Target, a hemerythrin-like domain-containing protein: MALIQWNSTLSVNITQIDNQHMKLVELVNTLHDRMKEGKGKAALSGILNELTNYTVYHFKTEEDLFRKYNYPQTDAHLKEHDALVQQVVKLKADFDNGKSVLTLDVMNFLKDWLTLHIMGNDKAYTPFLKSQGIV

Starting nanobody, numbered sequentially along the chain: QVQLVESGGGLVQAGGSLRLSCAASGSISSIYRTGWYRQAPGKQRELVATISSNGYINYADSVKGRFTISRDNAKNTVYLQMNSLKPEDTAVYYCRHLLVSRDDAGEYWGQGTQVTVSS

Predicted complex (target, then binder):
């Protein structure tokens, strides 16, 4: 069973954003699966790197939309993006430097890190972006 | 590893101006977010100004209209122009880069530069 099961409660009903969220879910699930399979540090570090890079790619997509359409809560959302990127960057750095290992607690942190952001912060912008014609 | 070097701090009278610079050394492919933070004695570090990769700029309310952040991407240098300085602006100012690239990711801080505003 996947760590994160995609379902309609995770959808923000904006196609581009849902596709990017699905990719993030896939990367977290892949990391979890490879950890359970006992894959070595290099393989796990590679997936963490992909997750980190895709996270920034996804956040830039959202931030560009916020700037283009003047989303009123842009400042608060960017603060959340900064915190989320800092957290995954720190996790990657600690893992790569041997300061931490991937555990079930770390994978549960990543699950919450992604799903709570989607269901909270990203759903909050949906009515505004739809009012601007974004689908 | 990226190293950040701040410069431009010093002692200035209230109402004066200073310009801080933060030069990044080492290999940087992109910067997700960069900015300036400050910490006064006995206080927590606080945000002063940031620039996002898409050019969005955010200022703390306490510095809006007085401070201007800018960036020269070709030189990987970030500037903070501080005008109309007040004694309350006295702090150590830190440059921060949140960098994410294909092969590198990190949160990098400079060592800080002291700004002291006398009455």
């Amino acid at each position: 069973m996947a760590l994160i099961q995609w379902n309609s409660t995770l959808s923000v009903n904006i196609t581009q954003i849902d596709n990017q969220h699905m990719k993030l879910v896939e990367l977290v699930n892949t990391l979890h699966d490879r950890m359970k399979e006992g894959k070595g540090k290099a393989a796990l570090s590679g997936i963490l790197n992909e997750l980190t890079n895709y996270t920034v790619y996804h956040f830039k997509t959202e931030e560009d939309l916020f700037r283009k359409y003047n989303y009123p809560q842009t400042d608060a959302h960017l603060k959340e993006h900064d915190a989320l990127v800092q957290q995954v960057v720190k996790l990657k750095a600690d893992f790569d430097n041997g300061k931490s290992v991937l555990t079930l607690d770390v994978m549960n942190f990543l699950k919450d890190w992604l799903t709570l952001h989607i269901m909270g912060n990203d759903k909050a912008y949906t009515p505004f972006l739809k009012s601007q014609g974004i689908v | 590893q990226v190293q950040l070097v701040e410069s431009g701090g010093g002692l200035v009278q209230a109402g004066g101006s200073l310009r801080l610079s933060c030069a990044a050394s080492g290999s940087i492919s992109s910067i997700y977010r960069t900015g300036w933070y400050r910490q006064a004695p006995g206080k927590q570090r606080e945000l002063v100004a940031t620039i996002s990769s898409n050019g969005y700029i955010n200022y703390a309310d306490s510095v809006k209209g007085r401070f201007t952040i800018s960036r020269d991407n070709a030189k990987n240098t970030v500037y903070l122009q501080m005008n109309s300085l007040k004694p309350e602006d006295t702090a150590v100012y830190y440059c921060r880069h949140l960098l994410v690239s294909r092969d590198d990711a990190g949160e990098y801080w400079g060592q800080g530069t002291q700004v002291t505003v006398s009455s």

Nothing here is measured in a lab; every structure and outcome is a computed prediction.

## Round 1: R33K

Binder Arg33, in CDR1, forms salt bridges with target Glu63 and Asp82, packs against Asp82 and Leu78, and hydrogen-bonds to the Leu78 backbone. With lysine, predicted binding is much weaker, and no reliable pose emerges. Charge alone seems insufficient: arginine's broad guanidinium group can serve more partners than a single amine.

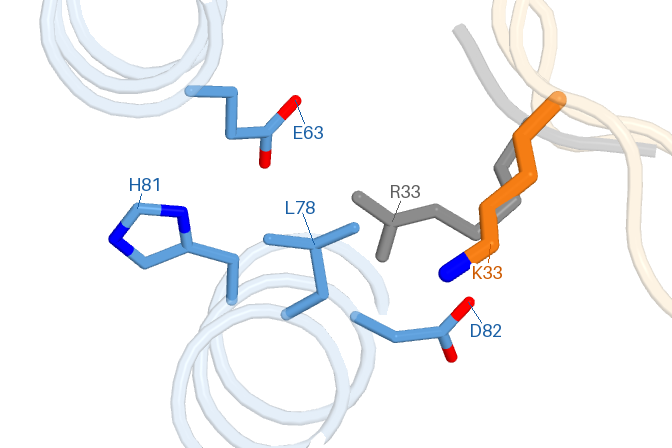
R33K on the parent's pose near target Glu63, Leu78 and Asp82, with the old side chain gray, the new one orange and target residues blue. Throughout, dashed lines are the polar contacts of just the one model drawn; a bond that most other predictions lack is treated as absent in the text.

## Round 2: R96P

In CDR3, Arg96 makes a salt bridge to target Asp82. The modelled interface deteriorates sharply. Proline finds no steady partner, the pose shifts, and binder Tyr32 and Arg33 lose their bonds to target Glu63. Both the missing charge and proline's backbone constraint may contribute.

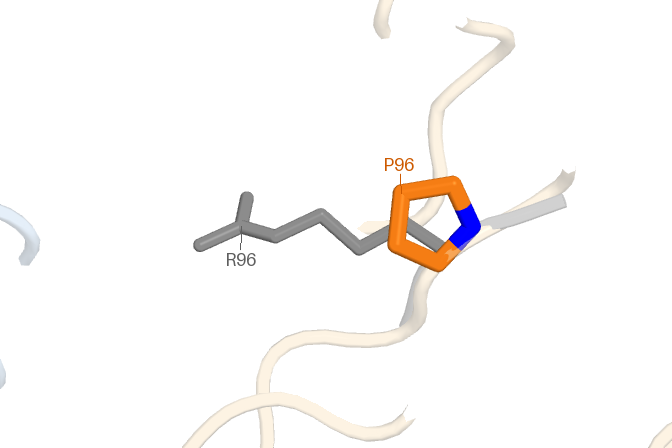
R96P, with the parent laid onto the variant's pose.

## Round 3: T34M/R102E

Thr34 in CDR1 has no steady contact, and Arg102 in CDR3 only grazes target Asn49. Predicted binding is reduced. Met34 makes no lasting contact either, and Glu102 brushes target Asn53, while binder Arg33 and Tyr56 lose hydrogen bonds to target Leu78 and Asp75. The effect looks indirect and cannot be assigned to either replacement.

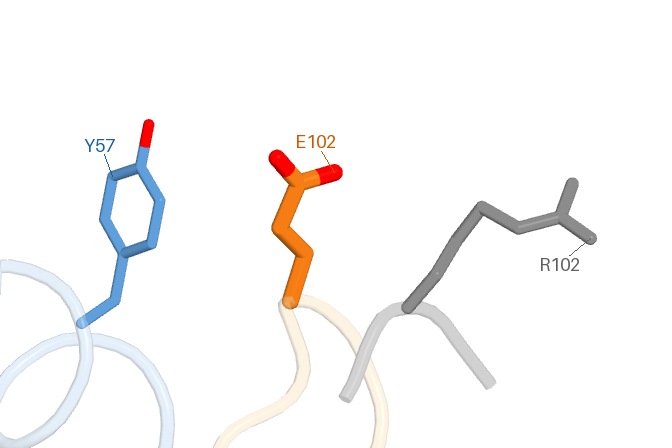
R102E near target Tyr57, with the parent laid onto the variant's pose.

## Round 4: Y56F/D104G

Tyr56 in CDR2 rests on target Thr74 and Leu78 and hydrogen-bonds to Asp75; Asp104 in CDR3 has no steady partner. The pair comes out ahead in the prediction and becomes the parent. Phe56 gives up the hydrogen bond but extends its packing to target Phe66 and Arg67. Gly104 lies lightly against the target, and binder Ser30 and Asp103 gain hydrogen bonds to target Lys60 and Lys92. A less polar ring and a more flexible loop could both help, but their shares are unknown.

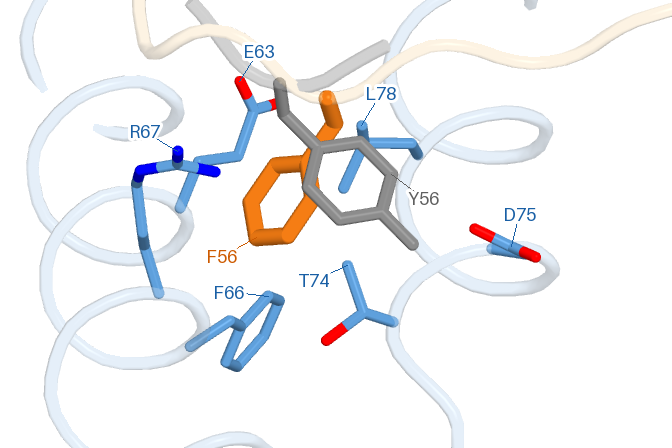
Y56F among target Phe66, Arg67, Thr74, Asp75 and Leu78.

## Round 5: S53F

Ser53 in CDR2 makes only glancing contact with target Lys60. Predicted binding is stronger, so the replacement is carried forward. Phe53 lies across target Lys60, Glu63 and Asp64. Although charged, these residues offer carbon stretches that a ring can probably cover better than serine can.

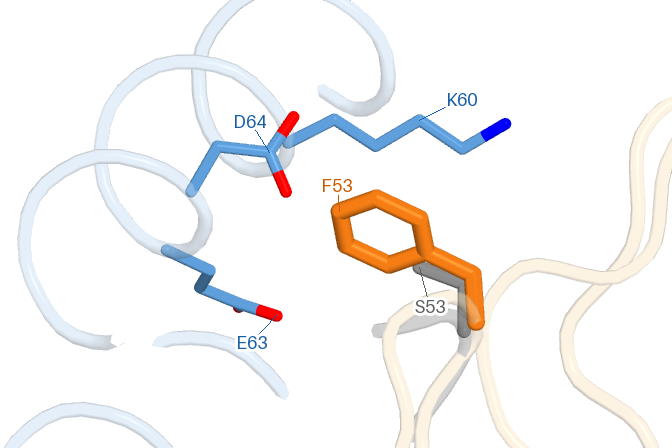
S53F beside target Lys60, Glu63 and Asp64.

## Round 6: Y32L/R96Q

Tyr32 in CDR1 packs against target Val56, Phe59, Lys60, Glu63 and Val85 and hydrogen-bonds to Glu63, while binder Arg96 pairs with target Asp82. The predicted effect is strongly negative, with no dependable pose. Ring, hydroxyl and positive charge disappear together, so any of them could matter.

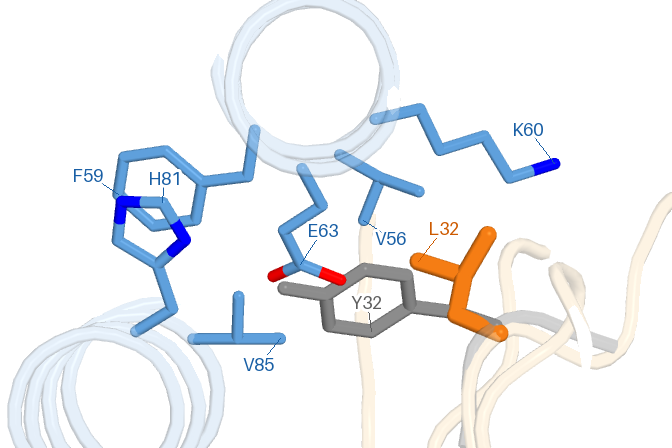
Y32L on the parent's pose near target Val56, Phe59, Glu63 and Val85.

## Round 7: Y32W/G104A

Binder Tyr32 occupies the patch around target Phe59, and Gly104 skims target Asn49, Thr52, Asn53 and Lys92. This variant falls far behind in the prediction. Trp32 keeps tyrosine's contacts and adds target His81 and Asp82, while Ala104 has no steady contact. The Arg96 salt bridge and the bond from binder Asp103 to target Lys92 both vanish. The larger ring may crowd Asp82, or alanine may disturb CDR3.

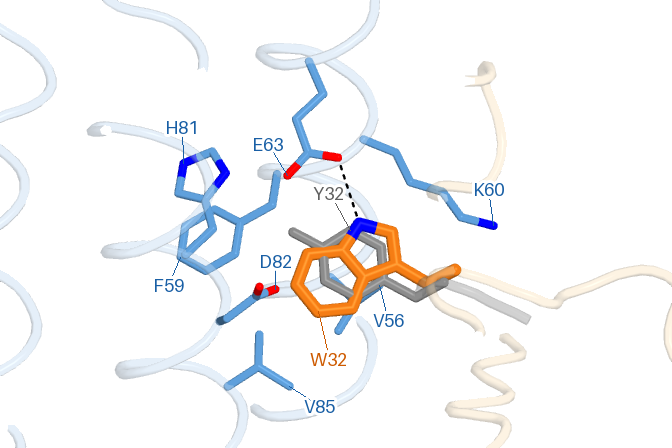
Y32W among target Phe59, Glu63, His81, Asp82 and Val85.

## Round 8: G104R

Gly104, lightly touching the target near Thr52 and Lys92, now changes alone. Predicted binding drops steeply. Arginine gains no steady partner, and the backbones of binder Asp103 and Ala105 lose hydrogen bonds to target Lys92 and Thr52. As aspartate and alanine also fail to hold a contact here, this loop shape probably favors having no side chain.

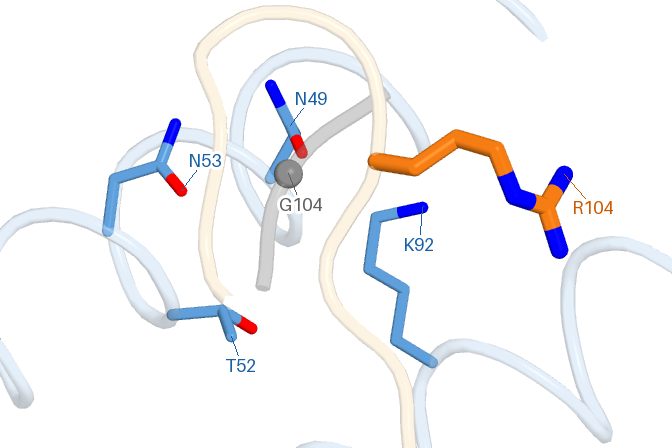
G104R near target Asn49, Thr52, Asn53 and Lys92.

## Round 9: G55T

Gly55 in CDR2 just brushes target Arg67. With threonine, the modelled interface deteriorates markedly. Its own contact is equally faint, but binder Asn54 stops packing on target Arg67, and Tyr32 on target Val85. A side chain that branches next to the backbone may strain this turn.

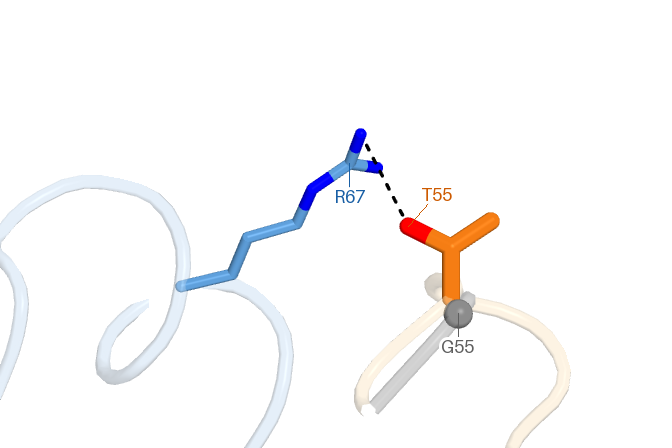
G55T beside target Arg67.

## Round 10: R33S

Binder Arg33 links target Glu63, Asp82 and Leu78. Predicted binding is greatly reduced. Serine manages only a hydrogen bond to Asp82, and binder Ser30 loses its bond to target Lys60. Together with the lysine result, this suggests a need for arginine's reach and shape as well as its charge.

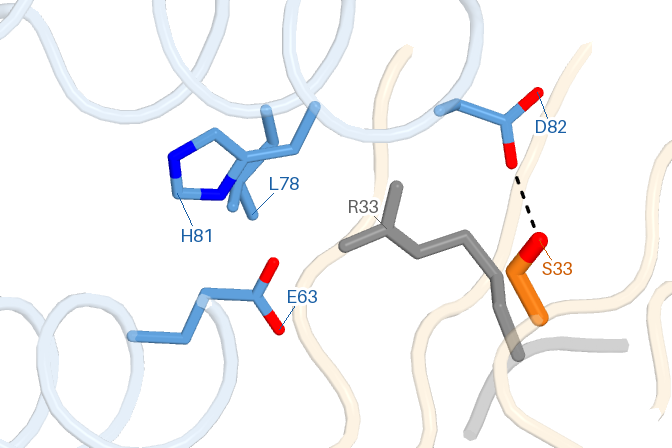
R33S near target Glu63, Leu78 and Asp82.

## Round 11: N54M

Asn54 in CDR2 hydrogen-bonds to target Asp64 and the Glu63 backbone, and meets Arg67 through packing and its own backbone. The predicted effect is heavily negative, and the complex has no reliable pose. Methionine is longer and lacks the amide, which likely makes it a poor match for this polar spot.

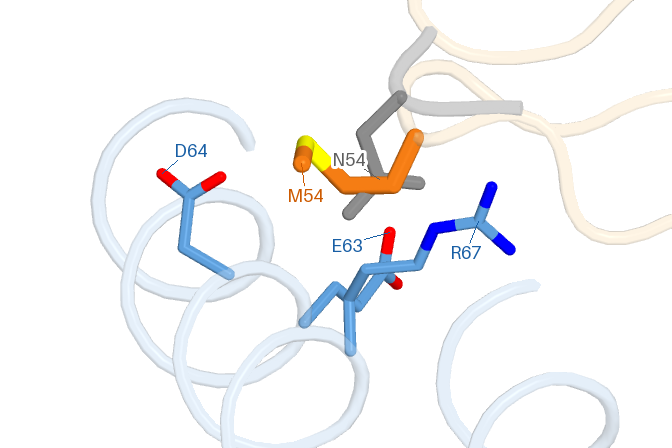
N54M near target Glu63, Asp64 and Arg67.

## Round 12: R33S/L98P

Arg33 holds the two target acids, and Leu98 in CDR3 packs against target Asp82 and Val85. Predicted binding is far weaker, without a trustworthy pose. R33S is already very costly alone, so this says little about proline at 98.

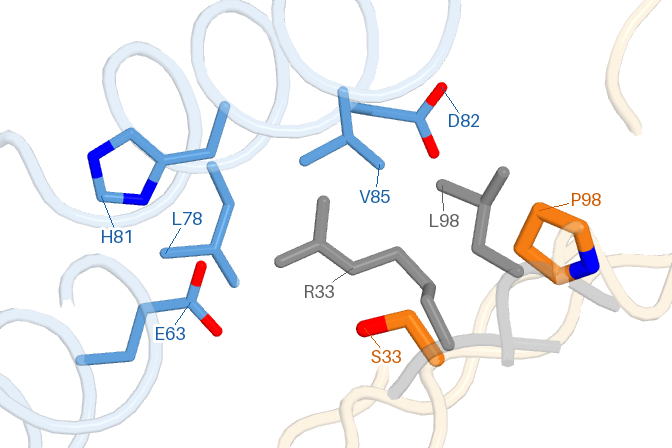
R33S/L98P on the parent's pose near target Glu63, Leu78, Asp82 and Val85.

## Round 13: S30Y/A105S

Ser30 in CDR1 hydrogen-bonds to target Lys60. Ala105 in CDR3 rests on target Thr52, its backbone bonding to Thr52 and Asn53. The pair comes out far behind in the prediction, and no pose is dependable. Added bulk at 30 or polarity at 105 could be responsible.

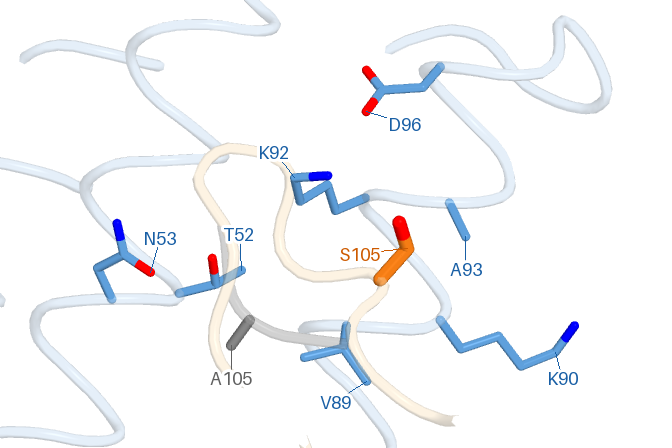
A105S on the parent's pose near target Thr52, Asn53, Val89 and Lys92.

## Round 14: G55L

Binder Gly55, at the edge of target Arg67, becomes leucine. Predicted binding is essentially unchanged, and the parent is kept. Leu55 adds a backbone hydrogen bond to Arg67 without evident benefit. Since leucine is tolerated, threonine's problem is more plausibly its early branching than its size.

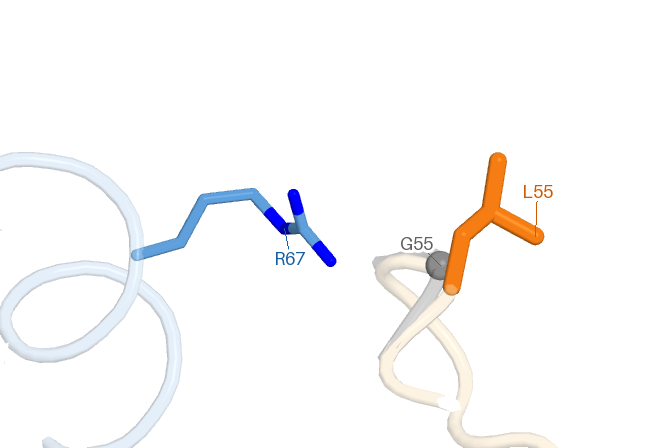
G55L beside target Arg67.

## Round 15: F53M

Binder Phe53 covers target Lys60, Glu63 and Asp64. The modelled interface deteriorates badly. Methionine packs only on Lys60, which in turn loses its contacts with binder Ser30 and Tyr32. A flat, rigid ring seems to count for more here than hydrophobicity alone.

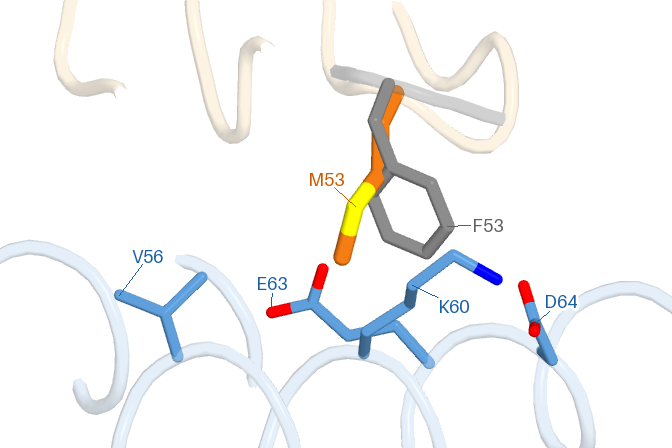
F53M near target Val56, Lys60, Glu63 and Asp64.

## Round 16: N54S

Binder Asn54 bonds to target Glu63, Asp64 and Arg67. With serine, predicted binding is weaker, though the loss is smaller than with methionine. Ser54 still hydrogen-bonds to Asp64 and Arg67, but binder Arg33 lets go of target Leu78, and Phe53 of target Glu63. A small polar group appears to be only a partial substitute for the amide.

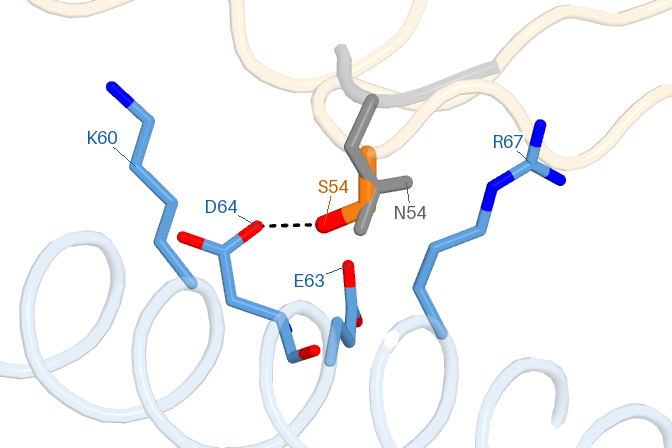
N54S near target Lys60, Glu63, Asp64 and Arg67.

## Round 17: F53N/R96T

Binder Phe53 lies over target Lys60, Glu63 and Asp64, and Arg96 pairs with target Asp82. Predicted binding is sharply reduced. Asn53 of the binder scarcely reaches the target, and Thr96 has no steady contact. The pose shifts, bringing framework Gln44 against target Asn97 and Lys99. Losing two anchors together probably lets the nanobody slide.

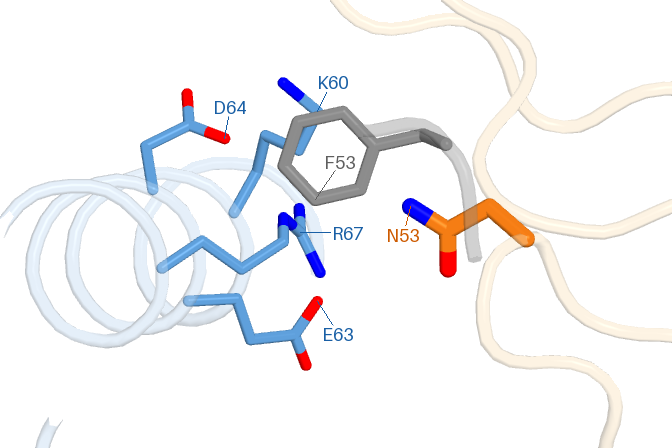
F53N near target Lys60, Glu63, Asp64 and Arg67.

## Round 18: Y32N/R96D

Binder Tyr32 sits against target Val56, Phe59 and Val85, and Arg96 is salt-bridged to target Asp82. The predicted effect is severely negative, leaving no reliable pose. Asparagine offers little nonpolar surface, and aspartate would likely repel Asp82, though neither is tested alone.

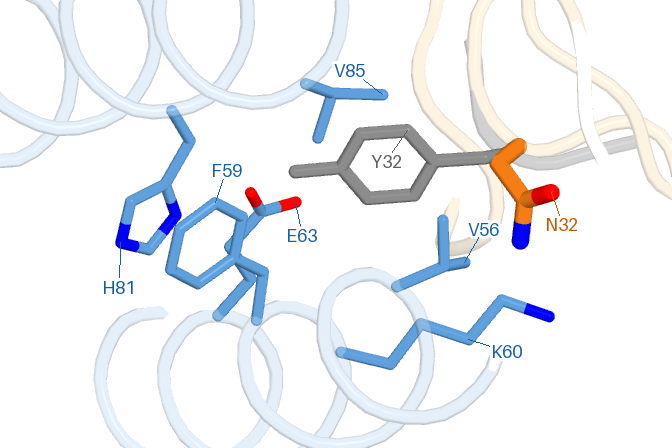
Y32N on the parent's pose near target Val56, Phe59, Glu63 and Val85.

## What this target wants

The best design is the one from round 5, carrying S53F/Y56F/D104G. Its modelled interface is confident, and its predicted binding is far stronger than the starting nanobody's.

Final sequence: QVQLVESGGGLVQAGGSLRLSCAASGSISSIYRTGWYRQAPGKQRELVATISFNGFINYADSVKGRFTISRDNAKNTVYLQMNSLKPEDTAVYYCRHLLVSRDGAGEYWGQGTQVTVSS

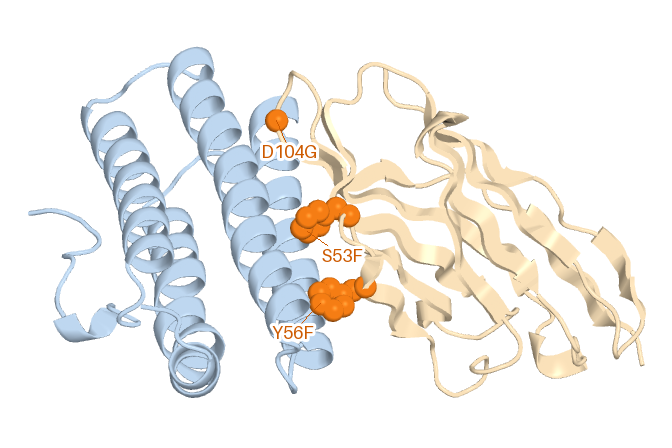
The final complex, with the target pale blue, the binder pale orange and the side chains that differ from the start as orange spheres.

The predictions favor arginines facing the acidic center of this helical surface: binder Arg33 between target Glu63 and Asp82, and Arg96 on Asp82. Around them they favor aromatic rings, with Phe53 over target Lys60, Glu63 and Asp64, Phe56 against target Phe66 and Leu78, and Tyr32 on target Val56, Phe59 and Val85. The evidence for Tyr32 and Phe56 comes only from paired replacements. Binder Asn54 supplies a compact amide for target Glu63 and Asp64, and Gly104 appears to let the CDR3 backbone bond to target Thr52, Asn53 and Lys92.

The predictions argue against giving up either arginine, even for lysine at 33, and against methionine at 53 or 54, serine at 54, arginine at 104 and threonine at 55, where glycine or leucine will do. An added contact is not enough by itself, and the favored designs keep the central salt bridges and the neighboring hydrogen bonds in place.